Antibody Fv variants against a Pseudomonas LprI-like protein

The binder covers a mostly helical surface, with a short stretch of loop, on a lysozyme inhibitor LprI-like N-terminal domain-containing protein from Pseudomonas. Every structure and effect on binding described here is computed, not measured.

Target sequence: MKVAMSGLLLLLGSTLVHAESAAFGSCMKAAQTTASMSECSQAELKREDARLNQAYKQAMASLEPAQQGKLRDAQRLWLKYRDANCALYYTLTGGTLDILNGGACTLDMTKARADELAGLPEH

Starting Fv: VH: QVQLVQSGAEVKKPGASVKVSCKASGYTFTDSYMHWVRQAPGQGLEWVGWINPFYEITFYAQKFRGRVTMTRDTSISTAYMELSRLRSDDTAVYYCARDLWLSYPRDFGYWGRGTLVTVSS VL: QAVLTQPPSVSGAPGQRVTISCTGSSSNIGAGYLVHWYQQLPGTAPKLLIYGNDLRPSGVPDRFSGSKSGTSASLAITGLQAEDEADYYCQSYDPSLDSVVFGGGTQLTVL

Structure prediction before any mutation:
Amino acid sequence: MKVAMSGLLLLLGSTLVHAESAAFGSCMKAAQTTASMSECSQAELKREDARLNQAYKQAMASLEPAQQGKLRDAQRLWLKYRDANCALYYTLTGGTLDILNGGACTLDMTKARADELAGLPEH
Amino acid sequence: QVQLVQSGAEVKKPGASVKVSCKASGYTFTDSYMHWVRQAPGQGLEWVGWINPFYEITFYAQKFRGRVTMTRDTSISTAYMELSRLRSDDTAVYYCARDLWLSYPRDFGYWGRGTLVTVSS
Amino acid sequence: QAVLTQPPSVSGAPGQRVTISCTGSSSNIGAGYLVHWYQQLPGTAPKLLIYGNDLRPSGVPDRFSGSKSGTSASLAITGLQAEDEADYYCQSYDPSLDSVVFGGGTQLTVL
Repeated sequence: MKVAMSGLLLLLGSTLVHAESAAFGSCMKAAQTTASMSECSQAELKREDARLNQAYKQAMASLEPAQQGKLRDAQRLWLKYRDANCALYYTLTGGTLDILNGGACTLDMTKARADELAGLPEH
Repeated sequence: QVQLVQSGAEVKKPGASVKVSCKASGYTFTDSYMHWVRQAPGQGLEWVGWINPFYEITFYAQKFRGRVTMTRDTSISTAYMELSRLRSDDTAVYYCARDLWLSYPRDFGYWGRGTLVTVSS
Repeated sequence: QAVLTQPPSVSGAPGQRVTISCTGSSSNIGAGYLVHWYQQLPGTAPKLLIYGNDLRPSGVPDRFSGSKSGTSASLAITGLQAEDEADYYCQSYDPSLDSVVFGGGTQLTVL
């Protein structure tokens, strides 16, 4: 079981599950404060959100109208779920480090959903 | 140079509807939620709801549910808020605000200049 | 009225330190939800001043600082200047209301 280095940790002797972008890696190497690390995570999240949005658009184009309705409903629920799930990490200690952990949760869930939707266009 | 340009002031009678627009520039419109926040004269800020402009998925504060509709037109990077069955206590400046998605709850990093809606008989 | 309680007004002389409190409850700030602060100059839209309890966006002077403890947050302004005269709002989230929540606002007067 491999665990992403970015914050949500499921340990069994741990390595990465997802490839990081080179831009994210370089940004994190240079970051020296919680604020600058959060900016790195925000930039990576914007890239993954764009990938998710594109995957959703392509999945919708591959579906008949009834199935499009189901995907839209699922995506609405997933957006709410992601926020609620990651709120746990945003509130874990009440301190500023929560921003990094919540951001990591948000980023990891967005990556996973983009992968899931990218696989949806047929078989 | 993010800008949120809102439609002009409106005067409405009780029972009417109003539709306020917010045109975004300087960023990719579909990448951020758009929030709507209102401020009655001499009073504080009140959150109305948000729209995710990519999916056109919305969430409204309970107080406004049933009277507010948020939409958008991605071809012109414009968000809309429509409030129906207006009452005098709906008189307020209505702001659109772009979140920066830096944290939770979402932080409102950029704001429009506001649209005054006056409801009078 | 407002879910988060702020004093209606505070005042200070130039160069002094003032603080503005933001009191919530166990369902919002006390549950660990982060607090943001906005400055609203007369006749203008609000501007993000502090996010994530104590982080400053680029362009906000370091004489503005935020903190959070228990069910409350605080905005501190040191070296008070005439241009600081504005309304200040705190913001958080309350899951029992399923809503973004604001404080009632504090009018800062610089004497």

HC and LC mark the binder's heavy and light chains, each numbered sequentially. Each variant is built on and compared with the reference, the best design so far.

HC Arg98→Glu reverses a CDR-H3 charge that lies near the similarly positive target Lys46. This variant is predicted to be a far weaker binder than the reference. It cannot be placed reliably on the target, so no contacts explain the loss.

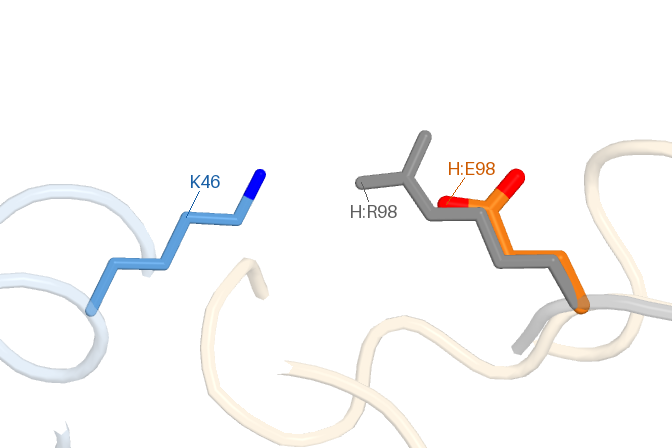
HC Arg98→Glu, laid onto the reference pose near target Lys46, with the old side chain gray, the new one orange and the target's residues blue. Throughout, dashed lines are the polar contacts of just the one model drawn; the text counts only contacts that most of the models share.

HC Tyr104→Phe removes the hydroxyl from a CDR-H3 ring resting on target Ala87 and Tyr90. Predicted binding surpasses that of the reference, and the mutation is kept. Phe touches the same residues, which suggests that the ring suffices here.

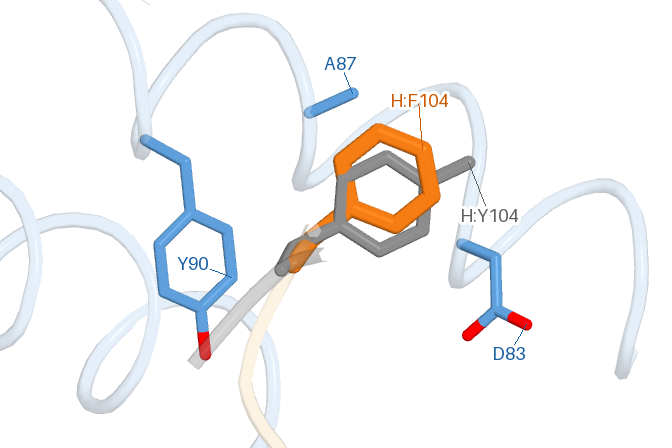
HC Tyr104→Phe with target Asp83, Ala87 and Tyr90.

HC Phe54→Tyr adds a hydroxyl to a CDR-H2 ring lying against target Asn53, Tyr56 and Lys57. There is reason to expect that this makes binding much weaker. Tyr hydrogen-bonds to the backbone of target Asn53 but loses Lys57, perhaps because the hydroxyl displaces the ring.

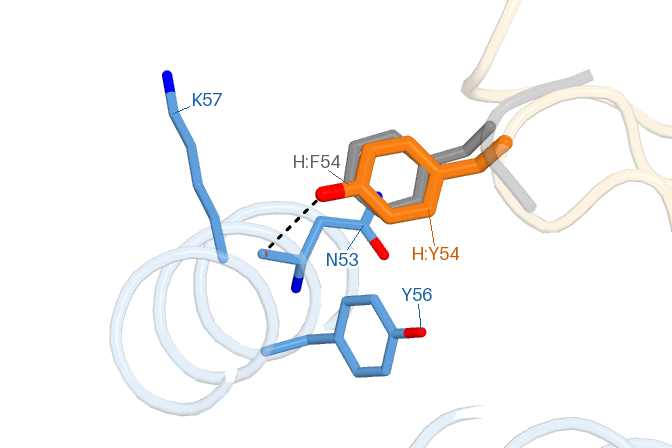
HC Phe54→Tyr with target Asn53, Tyr56 and Lys57.

HC Phe104→Ser is paired with LC Gly32→Phe in CDR-L1. The old Phe sits on target Ala87 and Tyr90, while the Gly grazes Tyr90, Thr91 and Gly94. Where both mutations are made, predicted affinity slips. Ser retains only target Tyr90, and the new Phe covers Thr91 through Gly94. Losing the HC ring may outweigh the added LC contact, but neither mutation is tested alone.

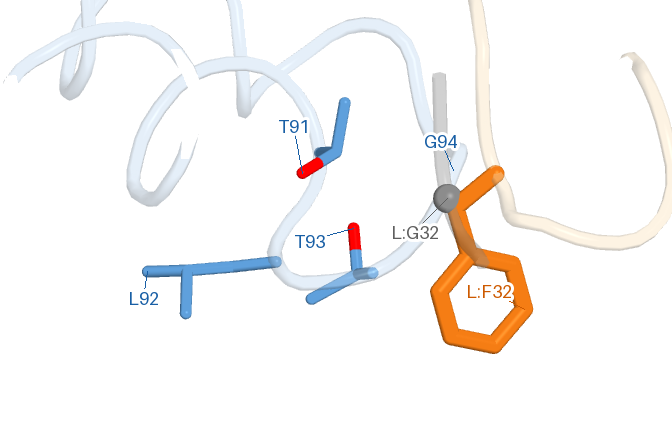
LC Gly32→Phe with target Thr91, Leu92, Thr93 and Gly94.

HC Asp107→Phe replaces a CDR-H3 acid that has no lasting contact with the target. If it is made, modelled binding is likely to be better, and this variant becomes the reference. Phe also stays off the target, but HC Trp101 gains target Tyr90 and Ile99, HC Leu102 gains target Asp49, and HC Arg106 no longer lies near the positive target Arg82. The effect is probably indirect, through the loop's shape.

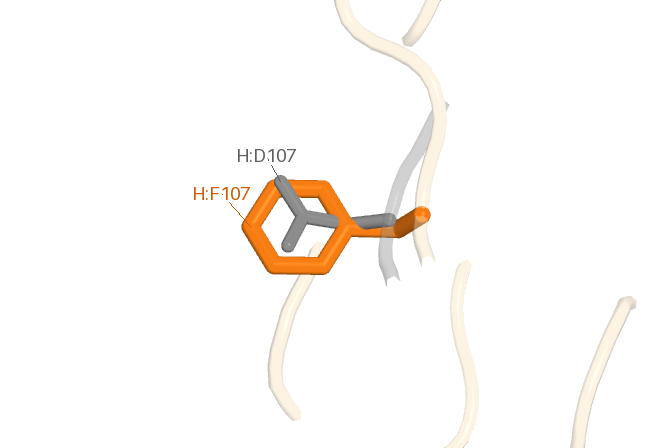
HC Asp107→Phe, with no target residue close enough to draw.

HC Phe54→Leu puts an aliphatic side chain in place of the ring on target Asn53, Tyr56 and Lys57. The variant is predicted to be a far weaker binder than the reference. Leu reaches only Asn53, apparently lacking the flat face needed to span this patch.

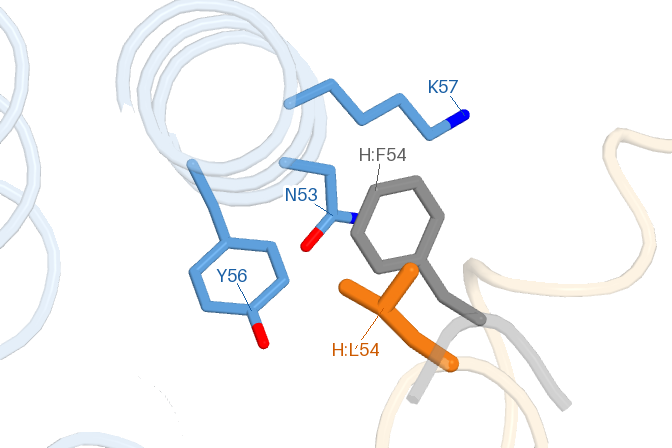
HC Phe54→Leu with target Asn53, Tyr56 and Lys57.

HC Tyr55→Lys changes a CDR-H2 residue that hydrogen-bonds to target Asn53 and Gln75 and nestles against Tyr56, Gln75 and Leu79. Computed binding trails far behind that of the reference. Lys keeps just the bond to Asn53 and the packing against Gln75. HC Phe54 also loses target Tyr56, and LC Asn53 its bond to the backbone of target Gly94. A flexible, charged chain seems a poor substitute for a ring that both packs and bonds.

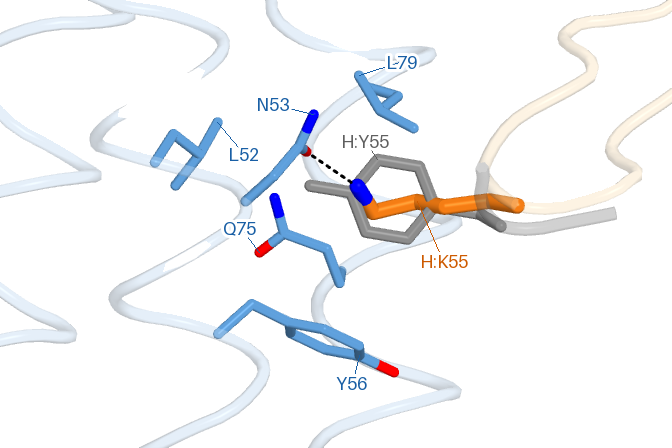
HC Tyr55→Lys with target Asn53, Tyr56, Gln75 and Leu79.

HC Pro105→Phe and HC Arg106→Asn together alter CDR-H3, where Pro leans on target Tyr90 and Arg forms a salt bridge with target Asp83. There is reason to expect much weaker binding. Phe meets target Ala87 instead, and Asn makes no stable contact. HC Phe104 loses its hold on target Tyr90, and HC Ser103 its hydrogen bond to target Thr106. Proline may brace the loop, though the two effects cannot be separated.

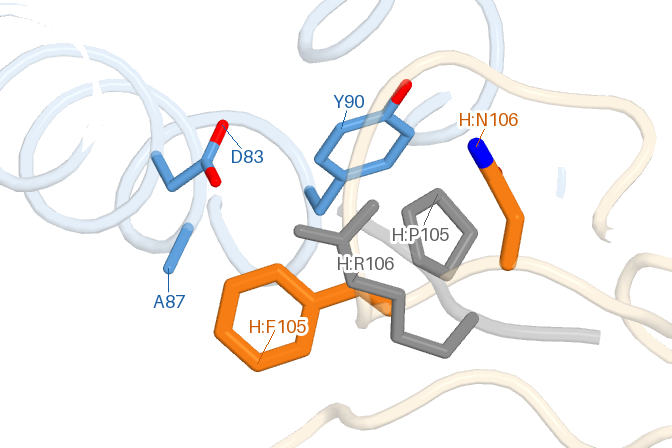
HC Pro105→Phe and HC Arg106→Asn with target Asp83, Ala87 and Tyr90.

HC Phe104→Tyr restores the hydroxyl to a residue that now touches target Tyr90 and bonds to it through the backbone. With this mutation, predicted affinity is preserved, and Phe stays. Tyr lies on target Ala87 and Tyr90, with its backbone bond moving to Asp83, while contacts elsewhere are both gained and lost. Phe's earlier advantage appears to depend on the surrounding loop.

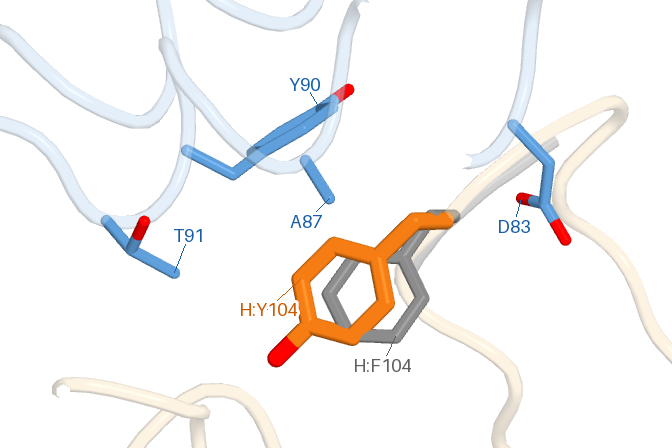
HC Phe104→Tyr with target Asp83, Ala87, Tyr90 and Thr91.

HC Phe54→Val shrinks the side chain spanning target Asn53, Tyr56 and Lys57. If it is made, modelled binding is likely to be poorer. Like Leu, Val touches only Asn53, again pointing to a need for the ring. The contacts do not explain why it costs less than Leu.

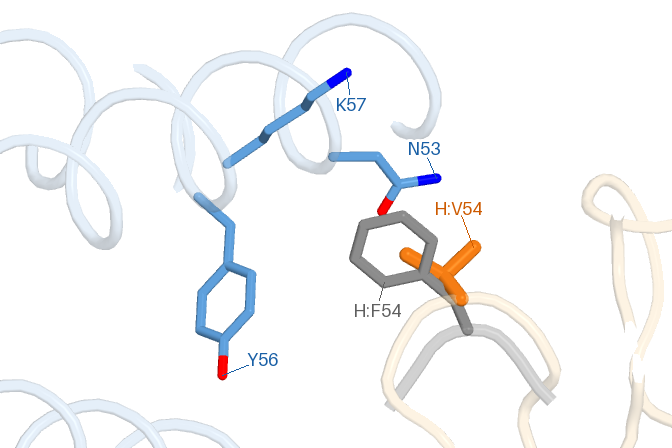
HC Phe54→Val with target Asn53, Tyr56 and Lys57.

HC Ile57→Asp places an acid where CDR-H2 rests against target Arg76. This variant is predicted to be a stronger binder than the reference and replaces it. Asp keeps that contact and adds a salt bridge to target Lys80, so a negative charge plausibly suits this basic patch.

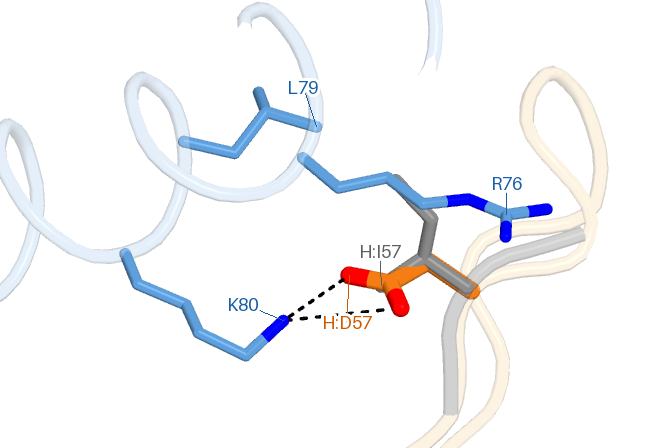
HC Ile57→Asp with target Arg76, Leu79 and Lys80.

HC Trp101→Tyr makes smaller a CDR-H3 aromatic that currently lies against target Gln42. Predicted binding resembles that of the reference, and Trp stays. Tyr touches target Gln42 and Ile99 and hydrogen-bonds to Ser38, which may make up for its smaller surface.

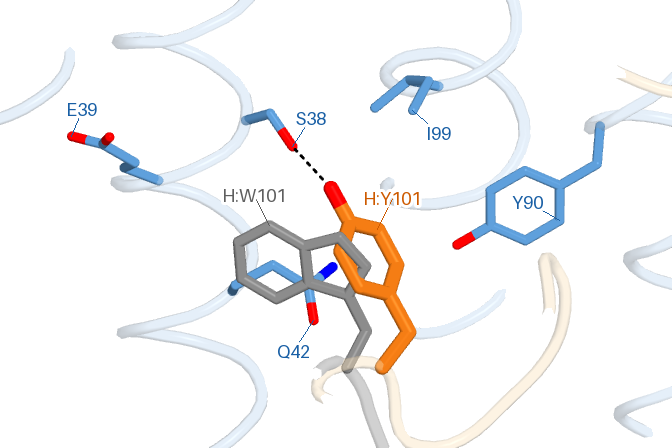
HC Trp101→Tyr with target Ser38, Gln42, Tyr90 and Ile99.

HC Ser32→Tyr in CDR-H1 comes with HC Arg106→His. Ser has no persistent contact, while Arg bridges to target Asp83. There is reason to expect that the pair makes binding stronger, and both are carried forward. Tyr only brushes target Lys46, and His holds no contact. HC Phe104 settles against target Asp83 and gives up its backbone bond to Tyr90. These shifts do not clearly explain the gain, and neither mutation can be credited alone.

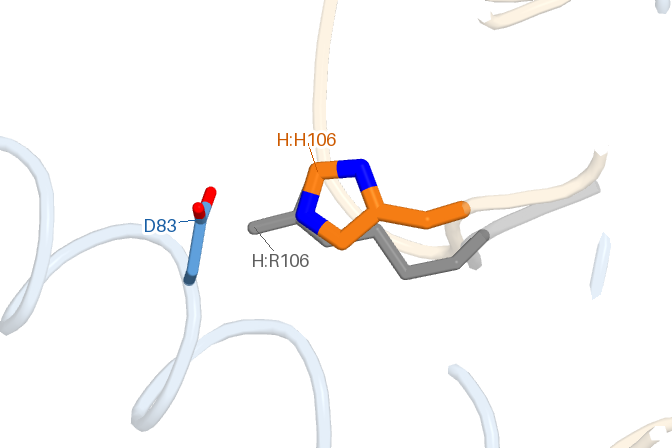
HC Arg106→His with target Asp83.

HC Ser103→Asn enlarges a CDR-H3 residue that skims target Leu45, Arg82, Asp83 and Thr106. Where it is made, computed affinity is preserved, and Ser stays. Asn hydrogen-bonds to target Gln42 and Tyr90 and presses against Leu45 and Thr106, but HC Phe104 loses its packing against target Tyr90, possibly cancelling the benefit.

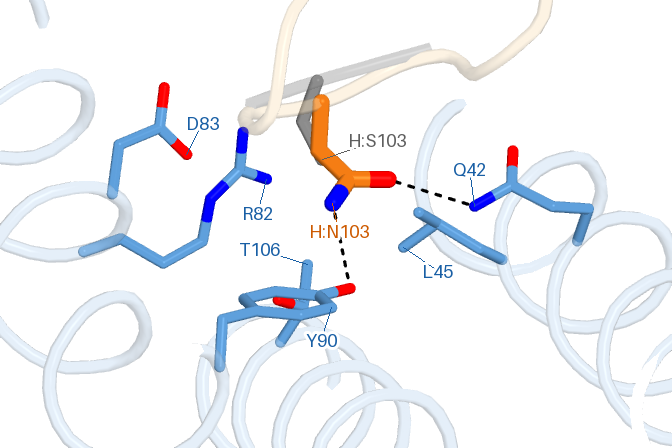
HC Ser103→Asn with target Gln42, Leu45, Tyr90 and Thr106.

HC Phe54→Leu is combined with HC Trp101→Tyr. Phe covers target Asn53, Tyr56 and Lys57, and Trp now meets Gln42, Tyr90 and Ile99. If both are made, modelled binding is likely to be poorer. Leu keeps only target Asn53, while Tyr loses Tyr90 and bonds to Ser38. The earlier single mutations point to Leu as the probable cause.

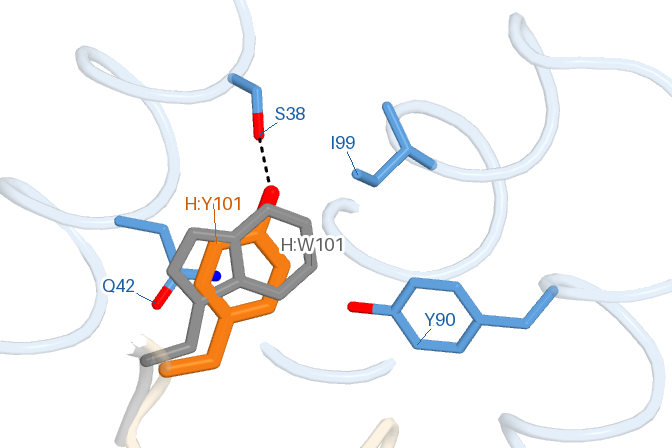
HC Trp101→Tyr in the paired variant, with target Ser38, Gln42, Tyr90 and Ile99.

HC Asp31→Ser removes a CDR-H1 negative charge close to target Asp49. The variant is predicted to bind no differently from the reference, and Asp stays. Ser makes only glancing contact with Asp49, and the repulsion it relieves is presumably minor.

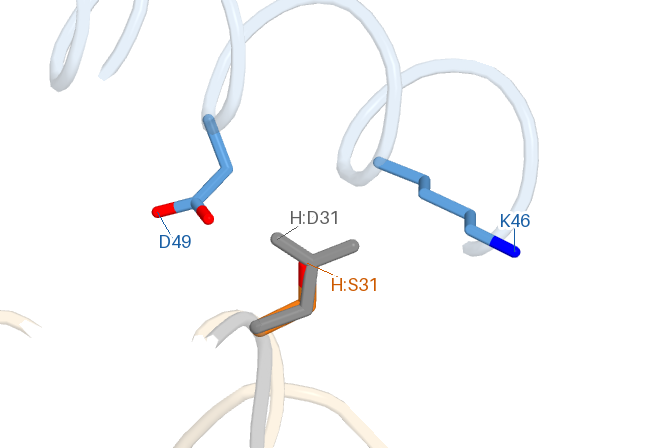
HC Asp31→Ser with target Lys46 and Asp49.

The best design carries HC Ser32→Tyr, Ile57→Asp, Tyr104→Phe, Arg106→His and Asp107→Phe, with the LC unchanged. It is predicted to bind far better than the starting Fv, and its interface is modelled with confidence.

Final Fv: VH: QVQLVQSGAEVKKPGASVKVSCKASGYTFTDYYMHWVRQAPGQGLEWVGWINPFYEDTFYAQKFRGRVTMTRDTSISTAYMELSRLRSDDTAVYYCARDLWLSFPHFFGYWGRGTLVTVSS VL: QAVLTQPPSVSGAPGQRVTISCTGSSSNIGAGYLVHWYQQLPGTAPKLLIYGNDLRPSGVPDRFSGSKSGTSASLAITGLQAEDEADYYCQSYDPSLDSVVFGGGTQLTVL

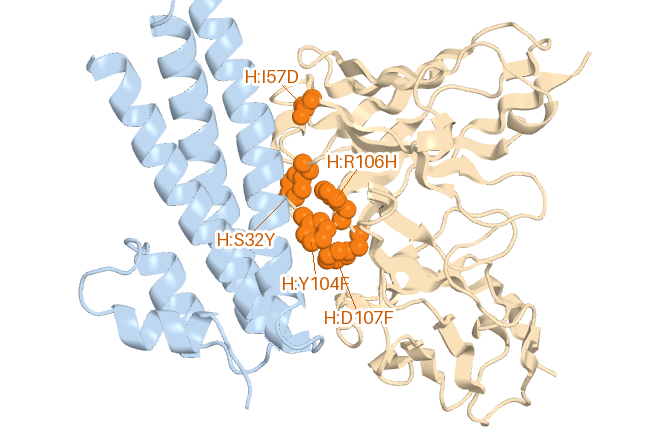
The final complex, with the target pale blue, the binder pale orange and the side chains that differ from the start as orange spheres.

Against this target, the predictions favor aromatic packing from CDR-H2 with an acid alongside. That means Phe at HC 54 across target Asn53, Tyr56 and Lys57, Tyr at HC 55 bonding to target Asn53 and Gln75, and Asp at HC 57, which in the final model bridges to target Arg76 and Lys80.

In CDR-H3 they favor Trp or Tyr at HC 101 near target Gln42 and Ile99, and a ring at HC 104 followed by Pro around target Tyr90. Phe does at least as well as Tyr at HC 104. Positions with little direct contact also matter: Phe is favored at HC 107, as is Tyr at HC 32 together with His at HC 106. LC Tyr33 and Leu34 cover target Thr91 and Ile99, and CDR-L2 supplies hydrogen bonds to target Thr96, though these residues are not varied.

The predictions argue against shrinking or hydroxylating HC Phe54, placing Lys at HC 55, reversing the charge of HC Arg98, or putting Phe and Asn together at HC 105 and 106. An added hydrogen bond brings no expected gain in these variants when it comes at the expense of ring packing.